# Reviewing a minibinder against a mussel NTR domain-containing protein

The target is an NTR domain-containing protein from the mussel Mytilus galloprovincialis, and the sequence used may be just one of its domains. The site is almost entirely helical, formed by a stretch near the start of the chain and another near its end.

Target sequence: MAKYSMTYLMSAYILCGVWEMSKMQKRKFCRATFVIRGKVTGGRTLPEFQHKKEEAEFQVYANYKKKVPNVIKVRTDRDACGFSFQKGVEYLMSGTVRRSRYGVIYETNSCLWNDKWQNIKYGTQRKLKSGWFAKKCD

Starting binder, 78 residues: DPPTEEDIIFFSIFVAEVILDSPALRAFFRQFSAELGARPGEIGVPVPPFGIDLFINPERRTLRIVDENGREVFVDLN

Predicted starting complex, target first:
């Protein structure tokens, strides 16, 4: 009797964890305007009045949401809460798009979905490729 | 809205990955796998909320999803 109760409890524990992770991934995906797989090819610190801002250049390998150019420059905060991209490393990264009088600006931060591609589980990669996440956004 | 078949399949893949990544969880669920209807080499995990049982073969890296009516869906995890 105790073994069967523990089986259901362990299953429930796993299901809850899986459910919460899936919900978090959906939230992050839907908050972003674009979600890509890409490699960082360069970067720079942005000028004077925005000491907290950096810009990373990405070679885009795949688009999972709004299509973006094959190469984009993405701005991010440089402070302790900002996300710092490593040159030569492949990422799942996501961000928002803002229009200015000088063109389209791509932005991200540590609250959006950004992680080294090597850390993205195979099942998550399959969901991205299939468009499953995009179907779940309102 | 109730989950679609696609939702259940992707949920089941995620559960399978958790099981595949944990020797302790595999050992735990192996104890009850035959009672759930596991085939040789499979680990059985019940998922009562969706009315399904999962059967994971670690060696073959396959997932067999079985519903209340005995309908099966096969997923290749390779």
């Amino acid at each position: 009797m105790a073994k069967y109760s523990m089986t259901y409890l362990m299953s429930a524990y796993i299901l809850c964890g899986v459910w919460e992770m899936s919900k978090m991934q959906k939230r992050k995906f839907c908050r972003a305007t674009f979600v890509i797989r890409g490699k960082v090819t360069g970067g720079r610190t942005l000028p004077e009045f925005q000491h907290k801002k950096e810009e990373a250049e990405f070679q885009v390998y795949a688009n999972y949401k709004k299509k973006v150019p094959n190469v984009i420059k993405v701005r991010t905060d440089r402070d302790a809460c900002g996300f710092s991209f490593q040159k030569g490393v492949e990422y799942l990264m996501s961000g928002t798009v803002r229009r200015s009088r000088y063109g389209v600006i791509y932005e991200t931060n540590s609250c959006l979905w950004n992680d080294k591609w090597q850390n993205i589980k195979y099942g998550t990669q399959r969901k991205l490729k299939s468009g499953w996440f995009a179907k779940k956004c309102d | 809205d109730p989950p679609t078949e696609e939702d259940i399949i992707f949920f089941s893949i995620f559960v399978a990955e958790v099981i595949l990544d944990s020797p302790a969880l595999r050992a735990f669920f192996r104890q009850f796998s035959a009672e759930l209807g596991a085939r040789p080499g499979e680990i059985g995990v019940p998922v009562p909320p969706f009315g399904i049982d999962l059967f994971i073969n670690p060696e073959r890296r396959t997932l067999r999803i079985v519903d209340e009516n005995g309908r099966e869906v096969f997923v290749d995890l390779n």

Nothing here has been tested at the bench: structures and binding outcomes alike are computed. Each variant is built on the incumbent, the best design so far, and compared with it. All mutations are in the binder. The first incumbent is the starting design, which has no reliable modelled placement on the target.

## 1. Asp7 to Glu and Phe32 to Leu

This variant is predicted to be damaging. It lengthens an acidic side chain in helix 1 and removes an aromatic ring from helix 2. Neither design docks convincingly, so contacts cannot explain the loss or assign it to one mutation.

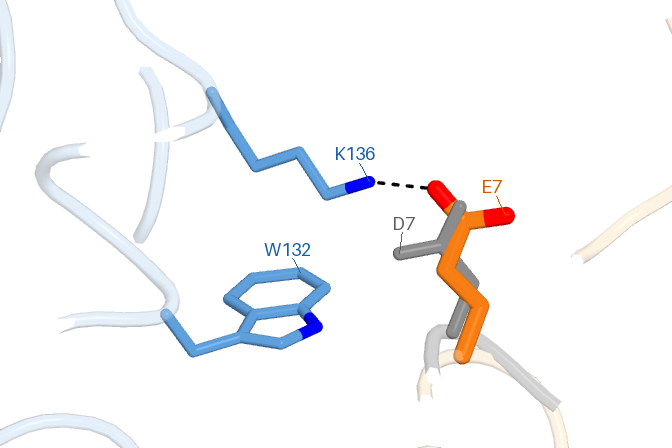
Asp7 to Glu near the target's Trp132 and Lys136, with the old side chain gray, the new one orange and target residues blue. The close-ups each come from a single predicted structure, whose polar contacts are dashed; the text counts only contacts that most of the models share.

## 2. Asp7 to Asn and Leu77 to Gln

The pair is predicted to bind more weakly than the starting design. Asn removes a charge from helix 1, and Gln makes a hydrophobic loop position polar. The placement remains uncertain. Both variants so far replace Asp7, but each includes another mutation, so its importance is unproven.

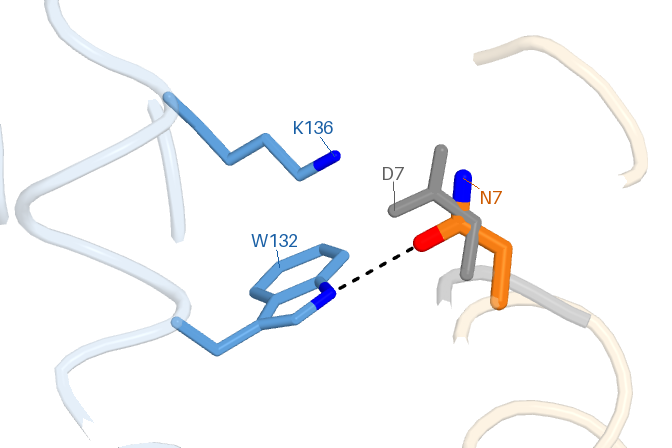
Asp7 to Asn, with the target's Trp132 and Lys136.

## 3. Pro40 to Glu

This mutation is predicted to be tolerated, with no clear gain. A flexible, charged residue replaces a rigid one in a loop, yet the binder still finds no dependable position. The starting design stays the incumbent.

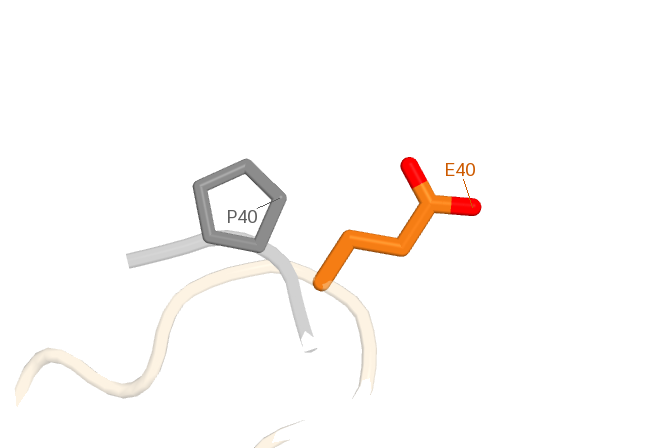
Pro40 to Glu, with no target residue close enough to draw.

## 4. Asp53 to Phe

Here the variant is predicted to bind far more tightly, and it becomes the incumbent. The binder now has a defined placement, in which Phe53, on strand 2, only grazes the target's Tyr8.

So light a contact hardly explains so large a gain. Aspartate is poorly suited to strands and costly to bury, so its removal may help the binder hold a shape that fits the site.

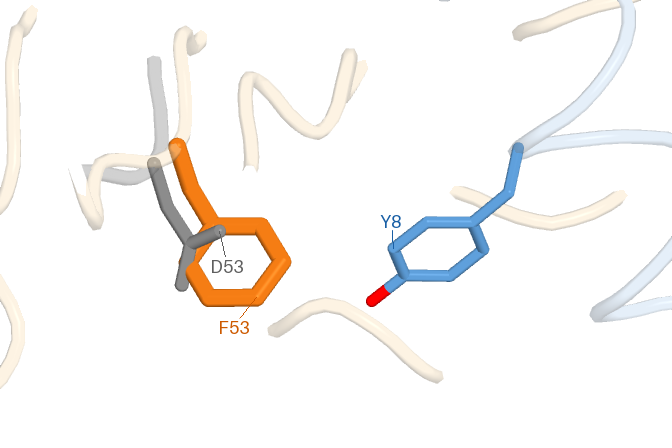
Asp53 to Phe, beside the target's Tyr8.

## 5. Phe14 to Glu and Pro40 to Glu

Together these are predicted to be advantageous, and both are carried forward in the new incumbent. In helix 1, Phe14 lies against the target's Val18, Met21 and Lys121. Glu14 keeps the Val18 contact, gives up the others and forms a salt bridge with the target's Lys127. Elsewhere, the binder's Glu17 settles against the target's Tyr122, while its Glu35 loses a salt bridge to Lys3.

Position 40 has no lasting target contact before or after. A polar partner for Lys127 is therefore a plausible source of the gain, but neither mutation is tested alone on this background.

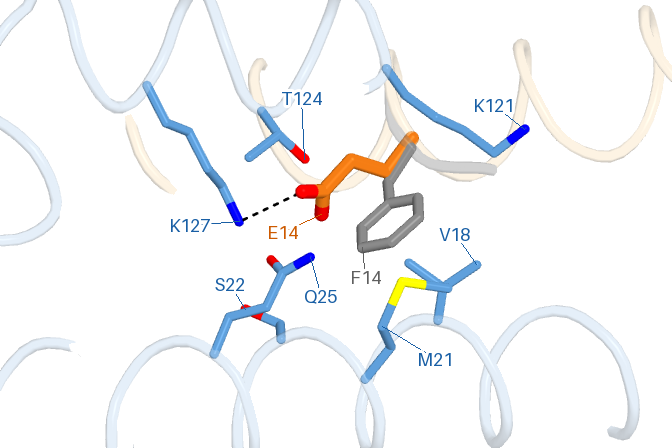
Phe14 to Glu, among target residues including Val18, Met21, Lys121 and Lys127.

## 6. Ile56 to Val

Predicted binding is essentially unchanged, and the incumbent stays. Neither side chain touches the target consistently. Both are branched hydrophobic residues that suit a strand, which probably makes the exchange easy for strand 2.

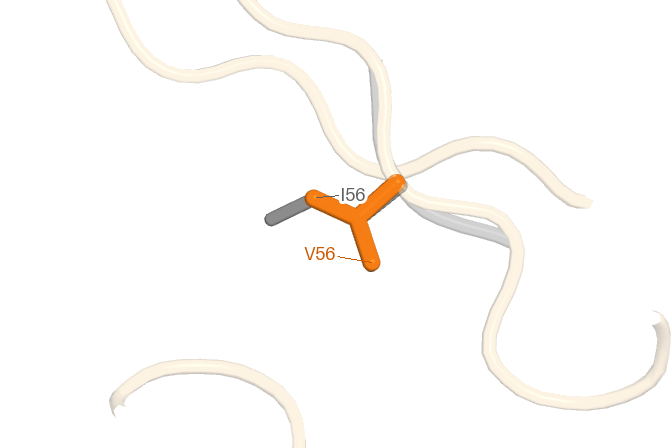
Ile56 to Val, with no target residue within drawing range.

## 7. Leu36 to Gln

The mutation is predicted to be tolerated but is not adopted. Leu36, in helix 2, brushes the target's Tyr4 and Tyr8, whereas Gln brushes only Tyr4. This marginal position does not appear to need a hydrophobic side chain.

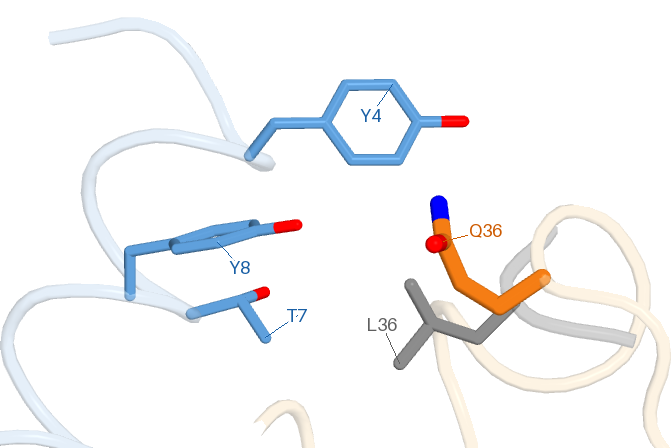
Leu36 to Gln, with the target's Tyr4, Thr7 and Tyr8.

## 8. Leu36 to Phe and Asp76 to Asn

This variant is predicted to bind about as tightly as the incumbent, which is retained. Phe36 turns leucine's glancing contacts into fuller packing against the target's Tyr4, Thr7 and Tyr8, with no evident reward. On strand 4, Asn76 preserves the hydrogen bond to the target's Arg126, as expected for a bond made through the backbone.

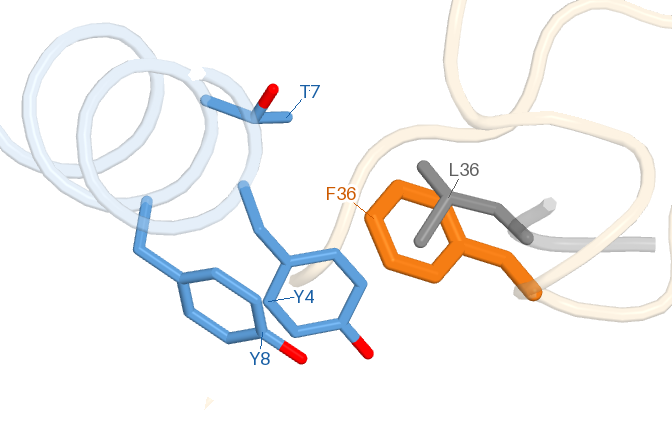
Leu36 to Phe, alongside the target's Tyr4, Thr7 and Tyr8.

## 9. Phe74 to Asp

The exchange is predicted to be neutral and is left behind. Although it swaps an aromatic ring for a charge on strand 4, neither residue holds a contact with the target. Unlike position 53, this strand position appears to accept aspartate.

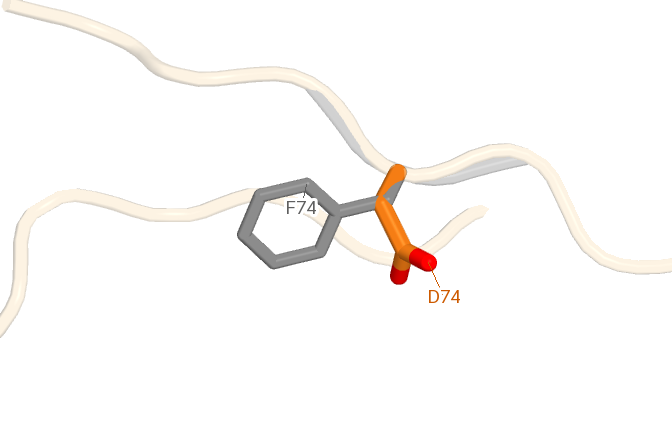
Phe74 to Asp, with no target residue near enough to show.

## 10. Ser12 to Ala and Glu14 to Asp

These mutations are predicted to be tolerated, leaving the incumbent in place. Position 12 stays out of the interface. Asp14 retains the salt bridge to the target's Lys127 and the contact with its Val18, while trading packing against Lys127 for packing against Met21. The shorter acid apparently reaches far enough.

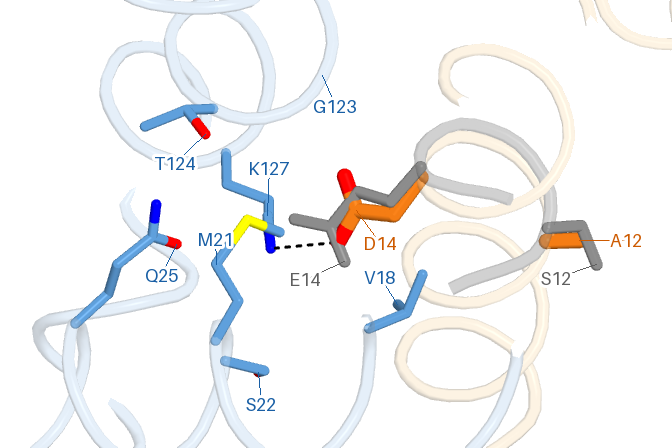
Glu14 to Asp, from the variant also carrying Ser12 to Ala, with target residues including Val18, Met21 and Lys127.

## 11. Leu77 to Ile

No real change in binding is predicted, so Leu77 stays. Either isomer just skims the target's Tyr122, against which the binder's Asn78 now rests. The binder loses the contact between Glu14 and the target's Val18, and the backbone bond from Asp76 to Arg126, suggesting that both are dispensable.

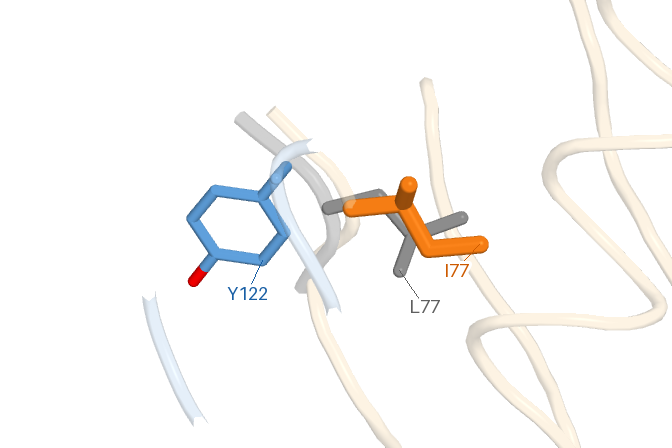
Leu77 to Ile, next to the target's Tyr122.

## 12. Phe53 to Tyr

Tyrosine is predicted to be tolerated, without displacing the incumbent. It makes the same faint contact with the target's Tyr8 as phenylalanine. There seems to be room for the hydroxyl but nothing to gain from it.

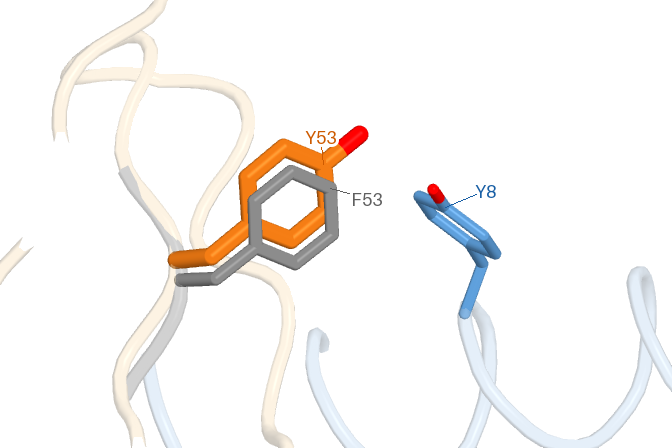
Phe53 to Tyr, beside the target's Tyr8.

## 13. Phe11 to Ile and Glu17 to Ser

This variant is predicted to bind far more weakly and is discarded. Phe11 nestles against the target's Leu15, Val18 and Trp19, and the smaller Ile loses Leu15. Glu17 lies against the target's Tyr122 and hydrogen-bonds to the backbone of Tyr122 and Gly123, whereas Ser only grazes them.

The surrounding interface shifts too. The binder's Val15, Pro46 and Val47 lose contact with the target's Val18, Ser11 and Leu15, respectively. Its Phe10, Ile13 and Val15 pick up the target's Ser130, Tyr122 and Ile14, which evidently does not compensate. Shortening a hydrophobic anchor and a polar anchor together probably unseats helix 1, though the share of each is unknown.

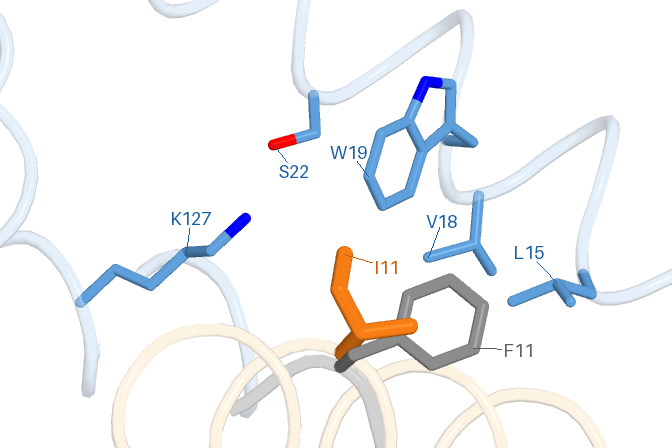
Phe11 to Ile, with target residues including Leu15, Val18 and Trp19.

## 14. Phe32 to Lys

The mutation is predicted to be tolerated, and the incumbent stands. Both residues lie against the target's Lys3, despite the like charges in the variant. Lysine's hydrocarbon stem may substitute for the ring while its charged tip stays in solvent.

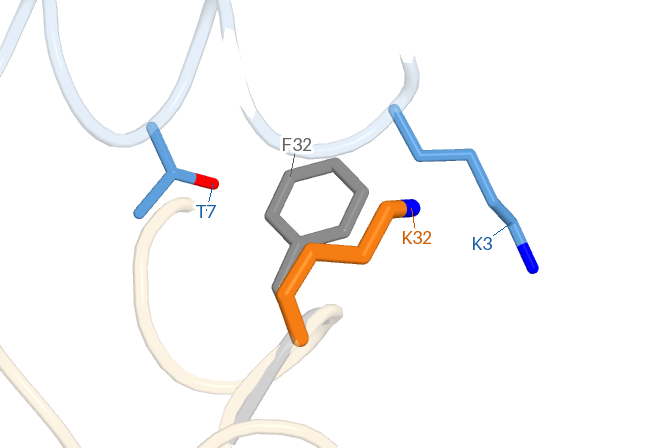
Phe32 to Lys, with the target's Lys3 and Thr7.

## 15. Val18 to Tyr and Val45 to Asn

The pair is predicted to leave binding much as it was, and neither mutation is kept. The binder's Tyr18 preserves valine's contact with the target's Ile14 and also reaches the target's Val18, which the binder's Glu14 no longer touches. On strand 1, Asn45 converts a slight contact with the target's Ser11 into a hydrogen bond. These added interactions bring no net benefit.

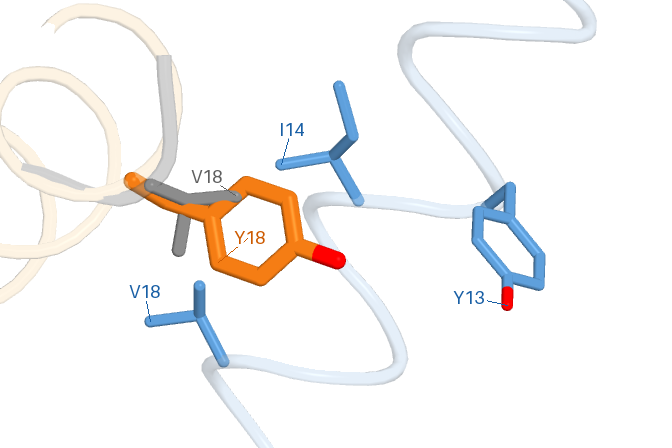
The binder's Val18 to Tyr, with the target's Tyr13, Ile14 and Val18.

## 16. Glu14 to Tyr and Leu77 to Val

This combination is predicted to be tolerated but offers no advance on the incumbent. Tyr14 gives up the salt bridge and spreads over the target's Val18, Met21, Ser22, Gln25, Gly123, Thr124 and Lys127, hydrogen-bonding to Gln25, Thr124 and Lys127. Val77, like leucine, only skims the target's Tyr122. The binder's Asn78 gains packing against Tyr122 as Glu17 loses it, and the Asp76 backbone bond to Arg126 disappears.

A negative charge at position 14 thus seems optional. Glu, Asp and Tyr all offer Lys127 a polar partner, which the original Phe cannot.

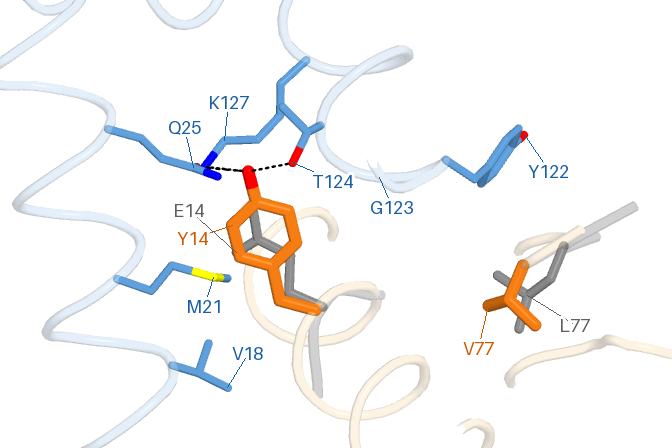
Glu14 to Tyr and Leu77 to Val, with target residues including Val18, Gln25, Tyr122, Thr124 and Lys127.

## 17. Phe53 to Leu

Leucine is predicted to bind about as well, so Phe53 remains. The light touch on the target's Tyr8 vanishes, while the binder's Glu35 regains its salt bridge to Lys3. With Phe, Tyr and Leu all comparable, the earlier gain probably comes from replacing Asp with a bulky, uncharged residue, and owes little to Tyr8.

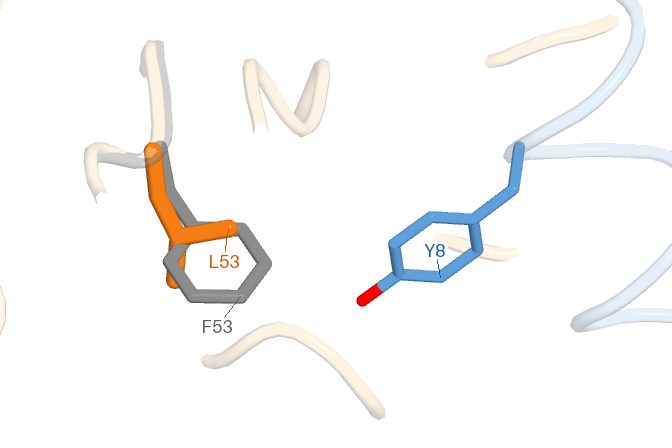
Phe53 to Leu, near the target's Tyr8.

## 18. Phe32 to Tyr

The added hydroxyl is predicted to make no appreciable difference, and the incumbent holds. Tyr rests against the target's Lys3 as Phe and Lys do, consistent with an undemanding position at the interface's edge.

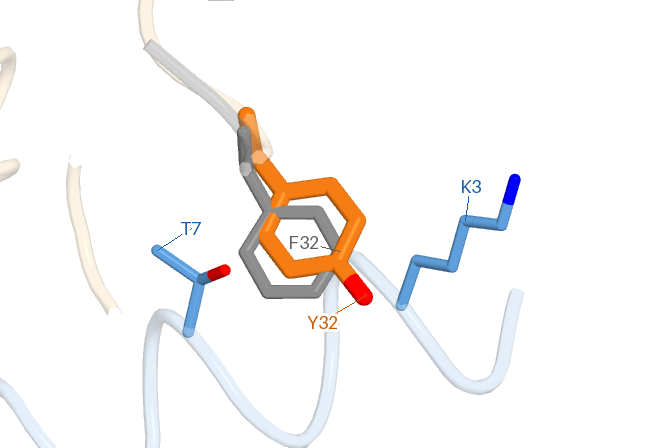
Phe32 to Tyr, with the target's Lys3 and Thr7.

## The resulting design

The best design is variant 5, carrying Phe14 to Glu, Pro40 to Glu and Asp53 to Phe. It is predicted to bind far more tightly than the starting design, through a confidently modelled interface.

Final sequence: DPPTEEDIIFFSIEVAEVILDSPALRAFFRQFSAELGAREGEIGVPVPPFGIFLFINPERRTLRIVDENGREVFVDLN

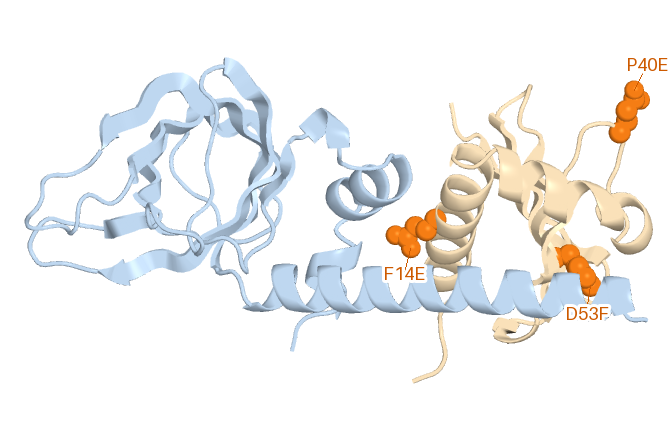
The whole final complex, with the target pale blue, the binder pale orange and side chains that differ from the start as orange spheres.

## What this target wants from a binder

The predictions favor a helix that combines hydrophobic packing with polar contacts. In helix 1, the binder's Phe11, Val15 and Val18 together cover the target's Ile14, Leu15, Val18 and Trp19, while Phe10 meets Arg126, Lys127 and Trp132. Along the same helix, Glu6, Asp7, Glu14 and Asp21 pair with the target's Lys135, Lys136, Lys127 and Lys121, respectively, and Glu17 bonds to the backbone of Tyr122 and Gly123.

Further nonpolar contacts complete the model. The binder's Leu25, Phe28 and Phe29 cover the target's Met6, Thr7, Met10 and Ile14, and its Pro46 through Pro49 lie along Tyr8, Ser11 and Leu15. These positions are untested by mutation, as are several in helix 1.

The comparisons favor keeping a large aromatic at binder position 11 and a long hydrogen-bonding side chain at 17, with a polar group at 14 that reaches Lys127 and a bulky, uncharged residue at 53. They argue against Asp at 53, against shortening 11 and 17 together and, more tentatively, against replacing Asp7. Positions 32, 36, 56, 74 and 77 accept the substitutions tried once the binder is docked, but adding contacts at the margins brings no predicted gain.